Engineer: The target is bacteriohemerythrin: MFVWKDEFELGIDKIDNEHRKLFEIANKGYELLKNEFYVDKYDKIMDIIVELKEYAEFHFSEEEDYLASIGYKKLFTHKLEHDSFIKKVESFNIKEIDYDQDKYIQEMLDFVVTWIKEHILEKDREYID

The starting antibody Fv, numbered sequentially along each chain, is: VH: EVQLVQSGAEVKKPGESLKISCKGSGYDFTSSFIGWVRQMPGKGLEWMGIIAPSVGTTRYSPSFQGQVTISADKSITTAYLQWSSLKASDTAMYYCARGLRLGIYAYWGQGTLVTVSS VL: DIVMTQTPLSSPVTLGQPASISCRSSQSLLDRYGKTRLSWLQQRPGQPPRLLIYDVSKRASGVPDRFSGSGAGTDFTLKISRVEAEDVGVYYCMQSIRGRATFGGGTKVEIK

This is the structural model for those sequences.
Amino acid sequence: MFVWKDEFELGIDKIDNEHRKLFEIANKGYELLKNEFYVDKYDKIMDIIVELKEYAEFHFSEEEDYLASIGYKKLFTHKLEHDSFIKKVESFNIKEIDYDQDKYIQEMLDFVVTWIKEHILEKDREYID
Amino acid sequence: EVQLVQSGAEVKKPGESLKISCKGSGYDFTSSFIGWVRQMPGKGLEWMGIIAPSVGTTRYSPSFQGQVTISADKSITTAYLQWSSLKASDTAMYYCARGLRLGIYAYWGQGTLVTVSS
Amino acid sequence: DIVMTQTPLSSPVTLGQPASISCRSSQSLLDRYGKTRLSWLQQRPGQPPRLLIYDVSKRASGVPDRFSGSGAGTDFTLKISRVEAEDVGVYYCMQSIRGRATFGGGTKVEIK
């Protein structure tokens, strides 16, 4: 479960709001994982992963357009990091796991949240200096 | 069931303002994208732009940038298309569409006919 | 902007016969994530557009299997294996790379 902190603020309202939405989508996955009463729990979690991937693609497009508009010199490296994340999220497949699916889902969500957090704090901050 | 219900037909004069609406129901309005499409009489489809209602971020076709305003009010699950000053050439059918995925429009509104004449 | 060119502009077809609609883009529709964002829409007379095919070849929910899409790069095809009376209308290809869409000019399918 992720809690938004002021240190994630970059000062660009559009980008900051999009970052909040990414964490919001990831948190929907954590909340659904905790709920033992859903019959179709894993299908719902896969829908959230699709939502996350599609929103991340949208957000990365917006962020990259912004970086282009300010002439950010490390734009190509930033794009490659975005591409790597999307490819990783695309590889998630709960249905083909033959072990503890809840553990697999927990690891997926932890990867997503950790990646986004570290990307904001370590990479995105470089362009707001 | 997913539905997009658009506001009714409009008859306007050049220079007037207009705001038409697209109300979504049967899904989480903030988890998808809303696009707007123009169809001039007897013509094909033209993509105008898209909004992410959760954050209000918009993206416009170059042909429509600065010509219209796309907005959303997520508290009433409604997207809007707005003109500050209509032209006769704005006479067209306007559709909203919901993207399950970015750029994949699986659900369409019924259309809003806008007629602009002196 | 990516220009989408459809041929033919009009396709009169005898009931039960196949129809084939071509769409060409001004640049490759393969995006940086390995997706080809090419869709086909159907617009019956007096109706809003309806999604038929997305991601080149995937049929939308409720679309009969007589509709099929194929292609790669810049060249794409929609096929109707046996045209039925309800298939009358205008068909559009649409690219949507990076969430920015452009449509082809449309192909009118009609019964002769």

Analyst: Nothing here is assayed; every structure and every effect on binding is a model's prediction.

Engineer: I only have budget for variants predicted to improve binding. Does heavy V55H + heavy R59Y + light K35Y qualify?

Analyst: It doesn't; predicted binding goes down. All three positions gain rings and two lose positive charge, but neither design has a reliable placement on the target, so contacts cannot explain the drop. The starting design remains the incumbent.

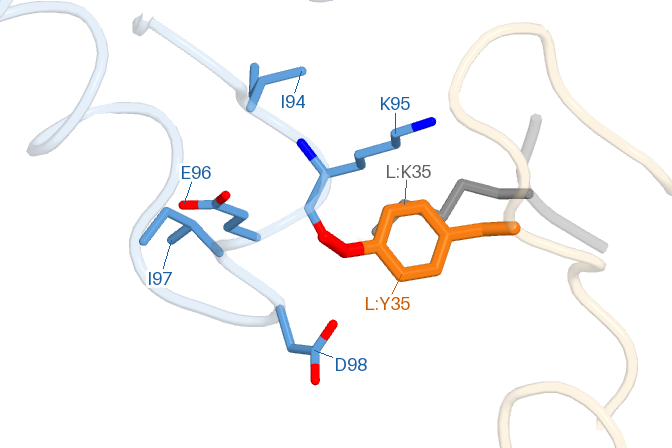
Light K35Y near target Ile94 to Asp98, with the old binder laid onto the new pose, the old side chain gray, the new one orange and target residues blue. Throughout, dashed lines are the polar contacts of just the one model drawn; some don't hold up in repeat predictions, and the text doesn't count them.

Engineer: True or false: heavy T30E + heavy V55Y + heavy R59L would outperform the incumbent.

Analyst: False, it is predicted to underperform. The heavy loops become more negative and gain an aromatic ring, but with docking still uncertain, no contact accounts for the result.

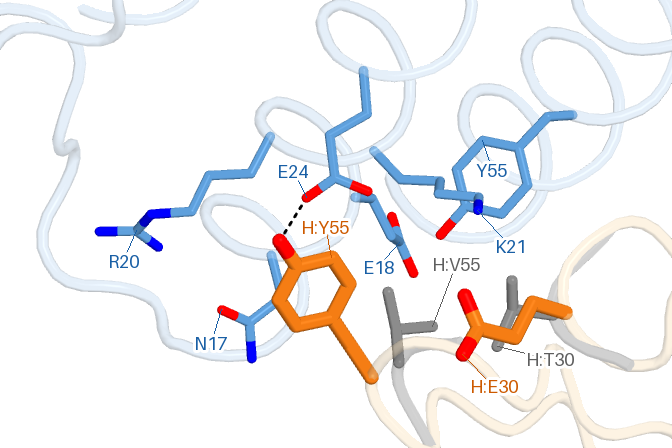
Heavy V55Y and T30E with target Asn17, Glu18, Arg20, Lys21, Glu24 and Tyr55.

Engineer: Does heavy T57R make the binder stick better?

Analyst: No, it makes modelled binding worse. A long cation replaces a small polar residue in CDR-H2, and neither version settles into a pose that would show why this hurts.

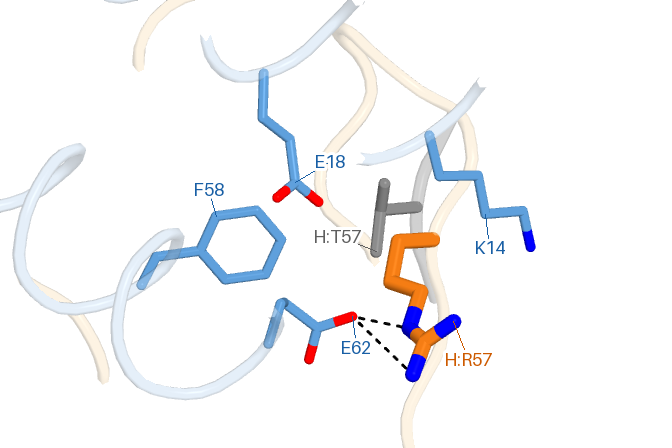
Heavy T57R with target Lys14, Glu18, Phe58 and Glu62.

Engineer: Is heavy F33S + heavy R101N + light Y33K something I'd regret ordering?

Analyst: Probably; predicted binding gets worse. Two aromatics and an arginine are replaced, but the interface remains unresolved and the cause unclear.

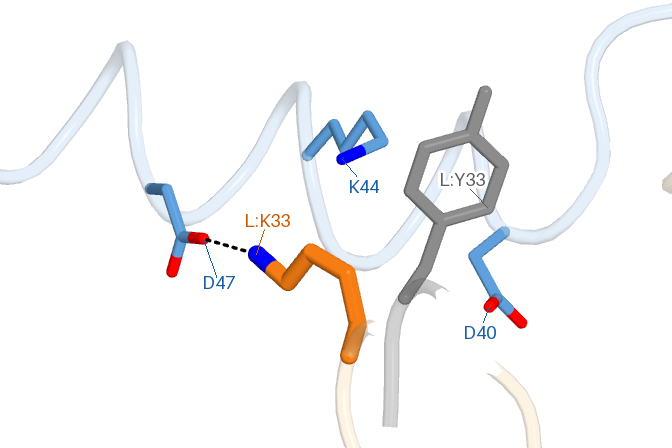
Light Y33K near target Asp40, Lys44 and Asp47, with the old binder laid onto the new pose.

Engineer: If heavy R101F were adopted, would it be worth keeping?

Analyst: Yes, predicted binding improves with it. With arginine at this CDR-H3 position there is no dependable pose; with phenylalanine one emerges, the ring resting against target Val50. That nonpolar contact plausibly suits a ring better than a charge. This becomes the incumbent.

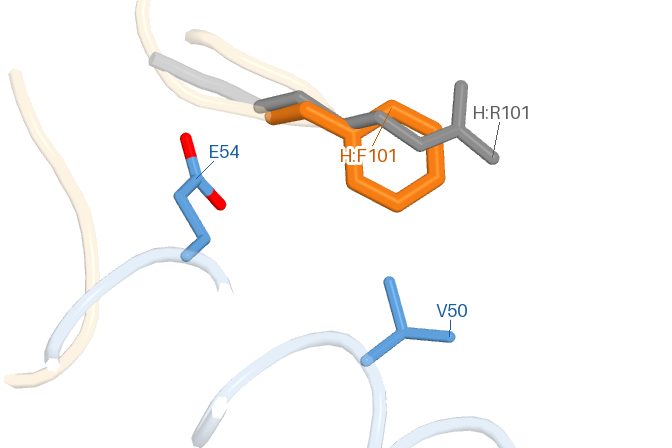
Heavy R101F with target Val50 and Glu54.

Engineer: Does heavy T57A + heavy F101L + light D31N qualify for my budget?

Analyst: It doesn't; predicted binding falls sharply. In the incumbent, heavy Thr57 lies against target Phe58 and hydrogen-bonds to target Glu62, heavy Phe101 meets target Val50, and light Asp31 has no consistent partner. The variant has no clear pose. Losing the threonine hydroxyl may matter, but this round cannot separate the mutations.

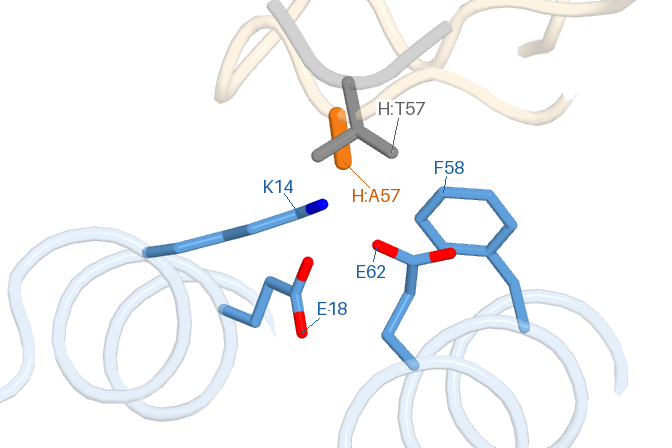
Heavy T57A with target Lys14, Glu18, Phe58 and Glu62.

Engineer: True or false: heavy D28V + heavy T57D + heavy R59T would beat the incumbent.

Analyst: False, it is predicted to do far worse. Heavy Asp28 forms salt bridges with target Lys21 and Lys28, though it also sits near target Glu24 and Glu51. Heavy Arg59 pairs with target Glu62 and hydrogen-bonds to target Ser61. Removing both charges, and putting an acid where heavy Thr57 meets that glutamate, may be why the docking turns uncertain.

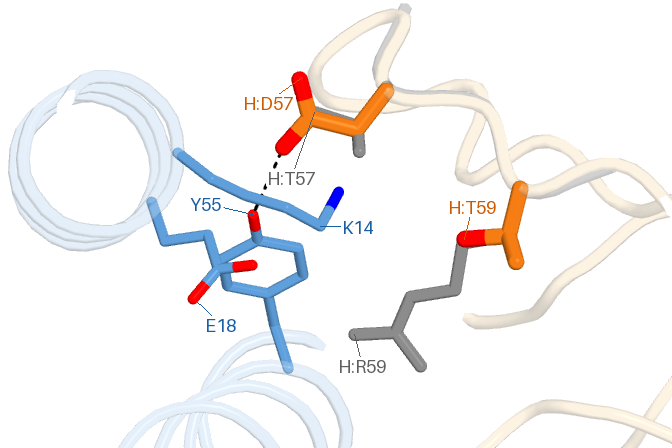
Heavy T57D and R59T near target Lys14, Glu18 and Tyr55, with the old binder overlaid on the new pose.

Engineer: Next on my panel, does heavy F33T + heavy V55E + light T36K stick better?

Analyst: No, computed binding is much worse, with no trustworthy pose. In the incumbent, heavy Phe33 contacts target Glu54 and Phe58, and heavy Val55 contacts target Asn17, Glu18 and Phe58; light Thr36 makes no lasting contact. The heavy mutations probably strip nonpolar cover from target Phe58 and bring a repelling charge toward target Glu18.

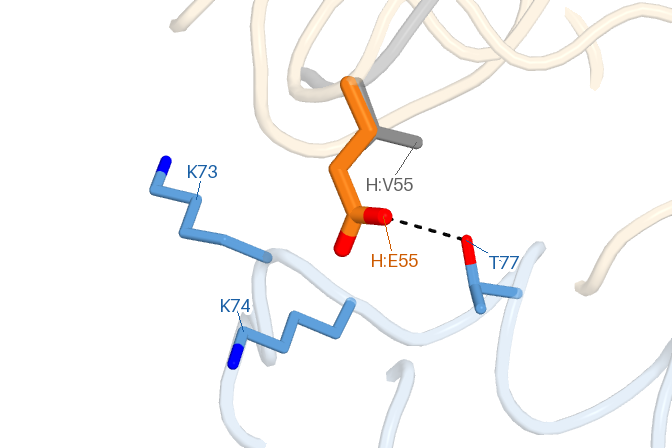
Heavy V55E near target Lys73, Lys74 and Thr77, with the old binder overlaid on the new pose.

Engineer: Would I regret ordering heavy T30S + heavy T57A + light R32L?

Analyst: Probably; predicted binding gets far worse, and the placement becomes unreliable. Serine could preserve heavy Thr30's hydrogen bond to target Lys21. However, alanine cannot replace heavy Thr57's hydroxyl, nor can leucine reproduce light Arg32's salt bridges to target Glu64 and Asp83, so those two are the likelier causes.

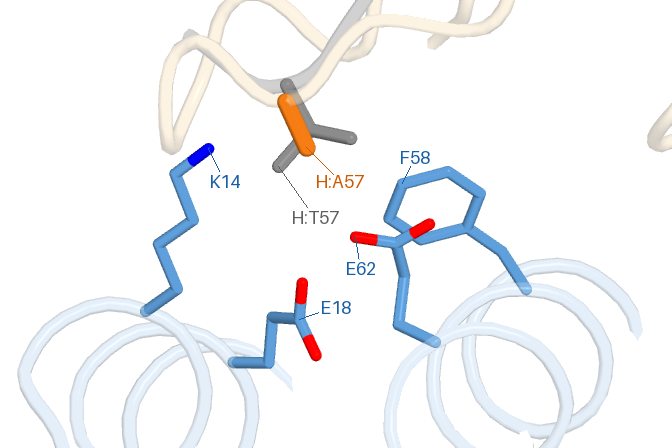
Heavy T57A beside target Lys14, Glu18, Phe58 and Glu62.

Engineer: If heavy T30W were adopted, would it be worth keeping?

Analyst: Not especially; predicted binding barely changes. The hydrogen bond to target Lys21 goes, and tryptophan only grazes that lysine and target Glu24. Elsewhere, heavy Tyr27 gains packing and a hydrogen bond with target Glu51, and heavy Leu100 reaches target Glu54. Meanwhile heavy Val55 loses packing against target Asn17 and Glu18, as does heavy Thr57 against target Glu62. These shifts seem to cancel, and the incumbent stays.

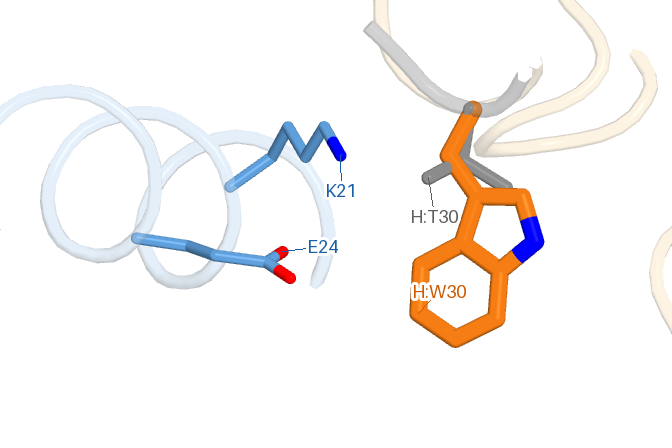
Heavy T30W with target Lys21 and Glu24.

Engineer: Does heavy T30S + heavy V55D + light R32E earn a place in my budget?

Analyst: It doesn't; predicted binding drops steeply, leaving no settled pose. Acids replace heavy Val55, which touches target Glu18, and light Arg32, which pairs with target Glu64 and Asp83. Repulsion at those sites is a more plausible cause than the conservative serine.

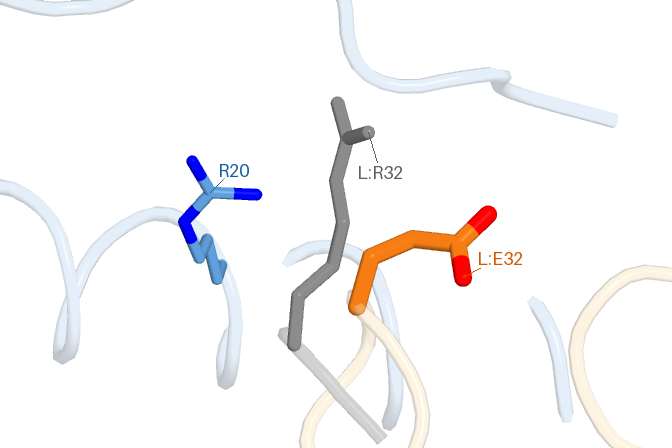
Light R32E near target Arg20, with the old binder laid onto the new pose.

Engineer: True or false: heavy D28S + heavy F33T + light R32L would outperform the incumbent.

Analyst: False, it is expected to fall far short. This removes the charges behind heavy Asp28's and light Arg32's salt bridges, along with the ring lying against target Glu54 and Phe58. The pose becomes doubtful, perhaps because several anchors go together.

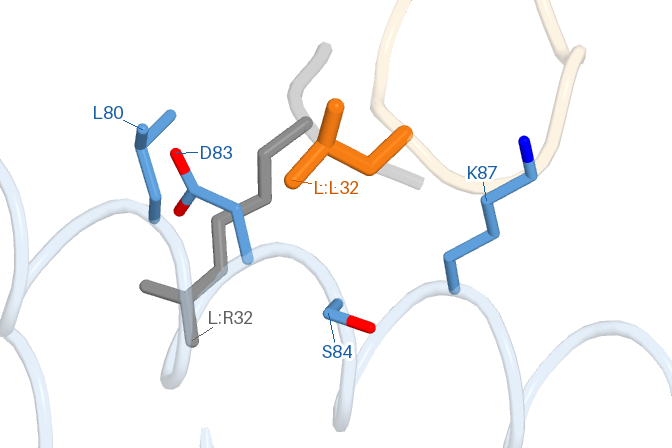
Light R32L near target Leu80, Asp83, Ser84 and Lys87, with the old binder overlaid on the new pose.

Engineer: Does heavy F101K make the binder stick better?

Analyst: No, it makes predicted binding far worse. The ring against target Val50 gives way to a flexible cation and, as with the original arginine, no convincing pose forms. This suggests the position needs nonpolar bulk despite the target's nearby acids.

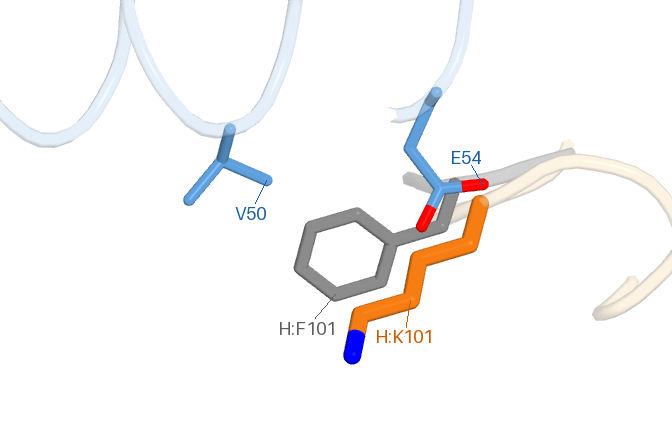
Heavy F101K with target Val50 and Glu54.

Engineer: Is heavy T30S + heavy F101L + heavy L102T something I'd regret ordering?

Analyst: No, it improves predicted binding. Heavy Ser30 keeps the hydrogen bond to target Lys21, and heavy Leu101 meets target Phe58 instead of Val50. Heavy Leu102's contact with target Phe58 and backbone hydrogen bond to target Glu54 give way to threonine packing against that glutamate, which heavy Leu100 now touches too.

Salt bridges from heavy Arg59 to target Glu62 and light Arg37 to target Glu57 are lost. A better-seated CDR-H3 may outweigh that, though no single mutation can take the credit. All three carry into the new incumbent.

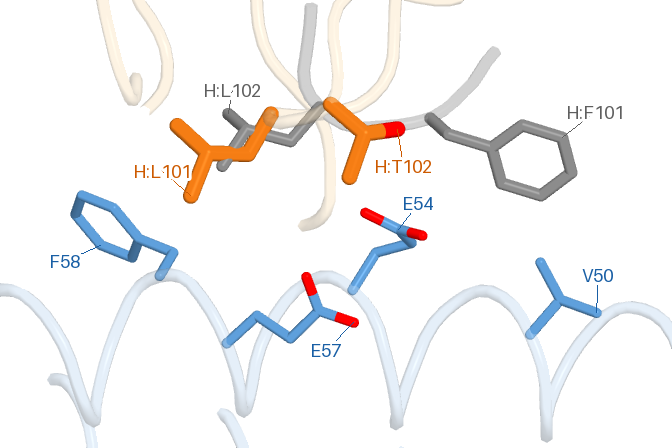
Heavy L102T and F101L with target Val50, Glu54, Glu57 and Phe58.

Engineer: If heavy L101F were now adopted, would it be worth keeping?

Analyst: Yes, predicted binding improves greatly. Where leucine touches only target Phe58, phenylalanine spreads across target Glu54, Glu57, Phe58 and Ser61, and its backbone hydrogen-bonds to Glu54. The broad ring probably covers this helical surface better.

Heavy Phe33 also gains contact with target Tyr55, heavy Arg59 regains its salt bridge to target Glu62, and heavy Arg98 forms one with target Glu51, although heavy Thr57 lets go of target Glu62. The mutation is kept.

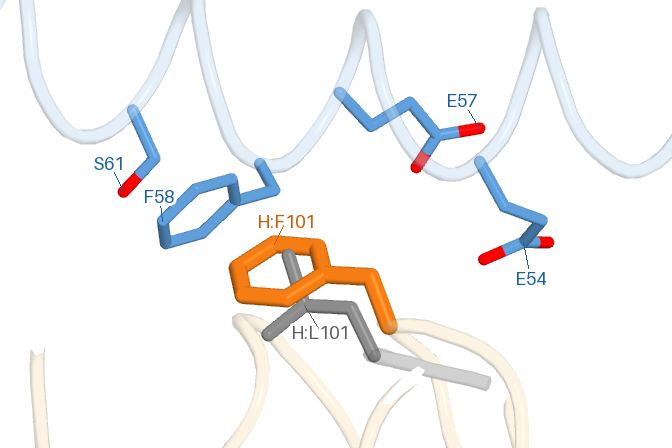
Heavy L101F with target Glu54, Glu57, Phe58 and Ser61.

Engineer: Which design is best overall?

Analyst: The one carrying heavy T30S + heavy R101F + heavy L102T, which has a confidently modelled interface and is predicted to bind far better than the start: VH: EVQLVQSGAEVKKPGESLKISCKGSGYDFSSSFIGWVRQMPGKGLEWMGIIAPSVGTTRYSPSFQGQVTISADKSITTAYLQWSSLKASDTAMYYCARGLFTGIYAYWGQGTLVTVSS VL: DIVMTQTPLSSPVTLGQPASISCRSSQSLLDRYGKTRLSWLQQRPGQPPRLLIYDVSKRASGVPDRFSGSGAGTDFTLKISRVEAEDVGVYYCMQSIRGRATFGGGTKVEIK

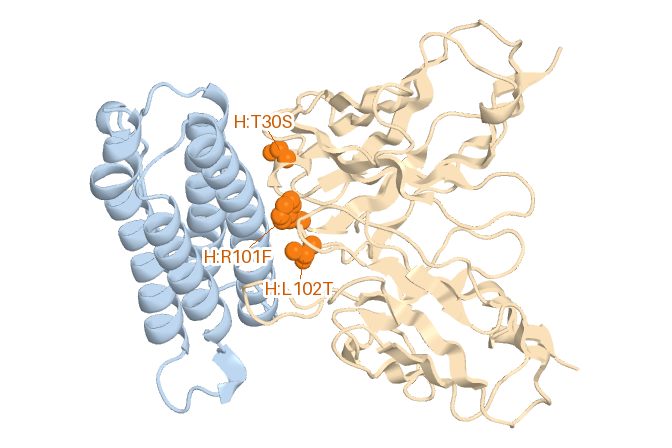
The whole final complex, with the target pale blue, the binder pale orange and side chains that differ from the start as orange spheres.

Engineer: What does this target want from a binder?

Analyst: The predictions favor nonpolar cover around target Phe58. The clearest case is phenylalanine at heavy 101, which beats arginine, lysine and leucine in single-mutation comparisons. Heavy Phe33, Ala52, Val55 and Thr57 complete that patch. Beside it, the small polar heavy Thr102 hydrogen-bonds to target Glu54, while heavy Ser30 bonds to target Lys21; their benefit is seen only together.

Around that core, the predictions favor complementary charges: heavy Asp28 for target Lys21 and Lys28, heavy Arg59 for target Glu62, heavy Arg98 for target Glu51, light Arg32 for target Glu64 and Asp83, and light Arg37 for target Glu54 and Glu57.

They disfavor a cation at heavy 101 and, in the starting design, arginine at heavy 57, while tryptophan at heavy 30 brings no gain. Shrinking heavy Phe33, putting acids at heavy 55 or 57, and replacing heavy Asp28 or light Arg32 also look unfavorable, though that evidence comes only from combined mutations.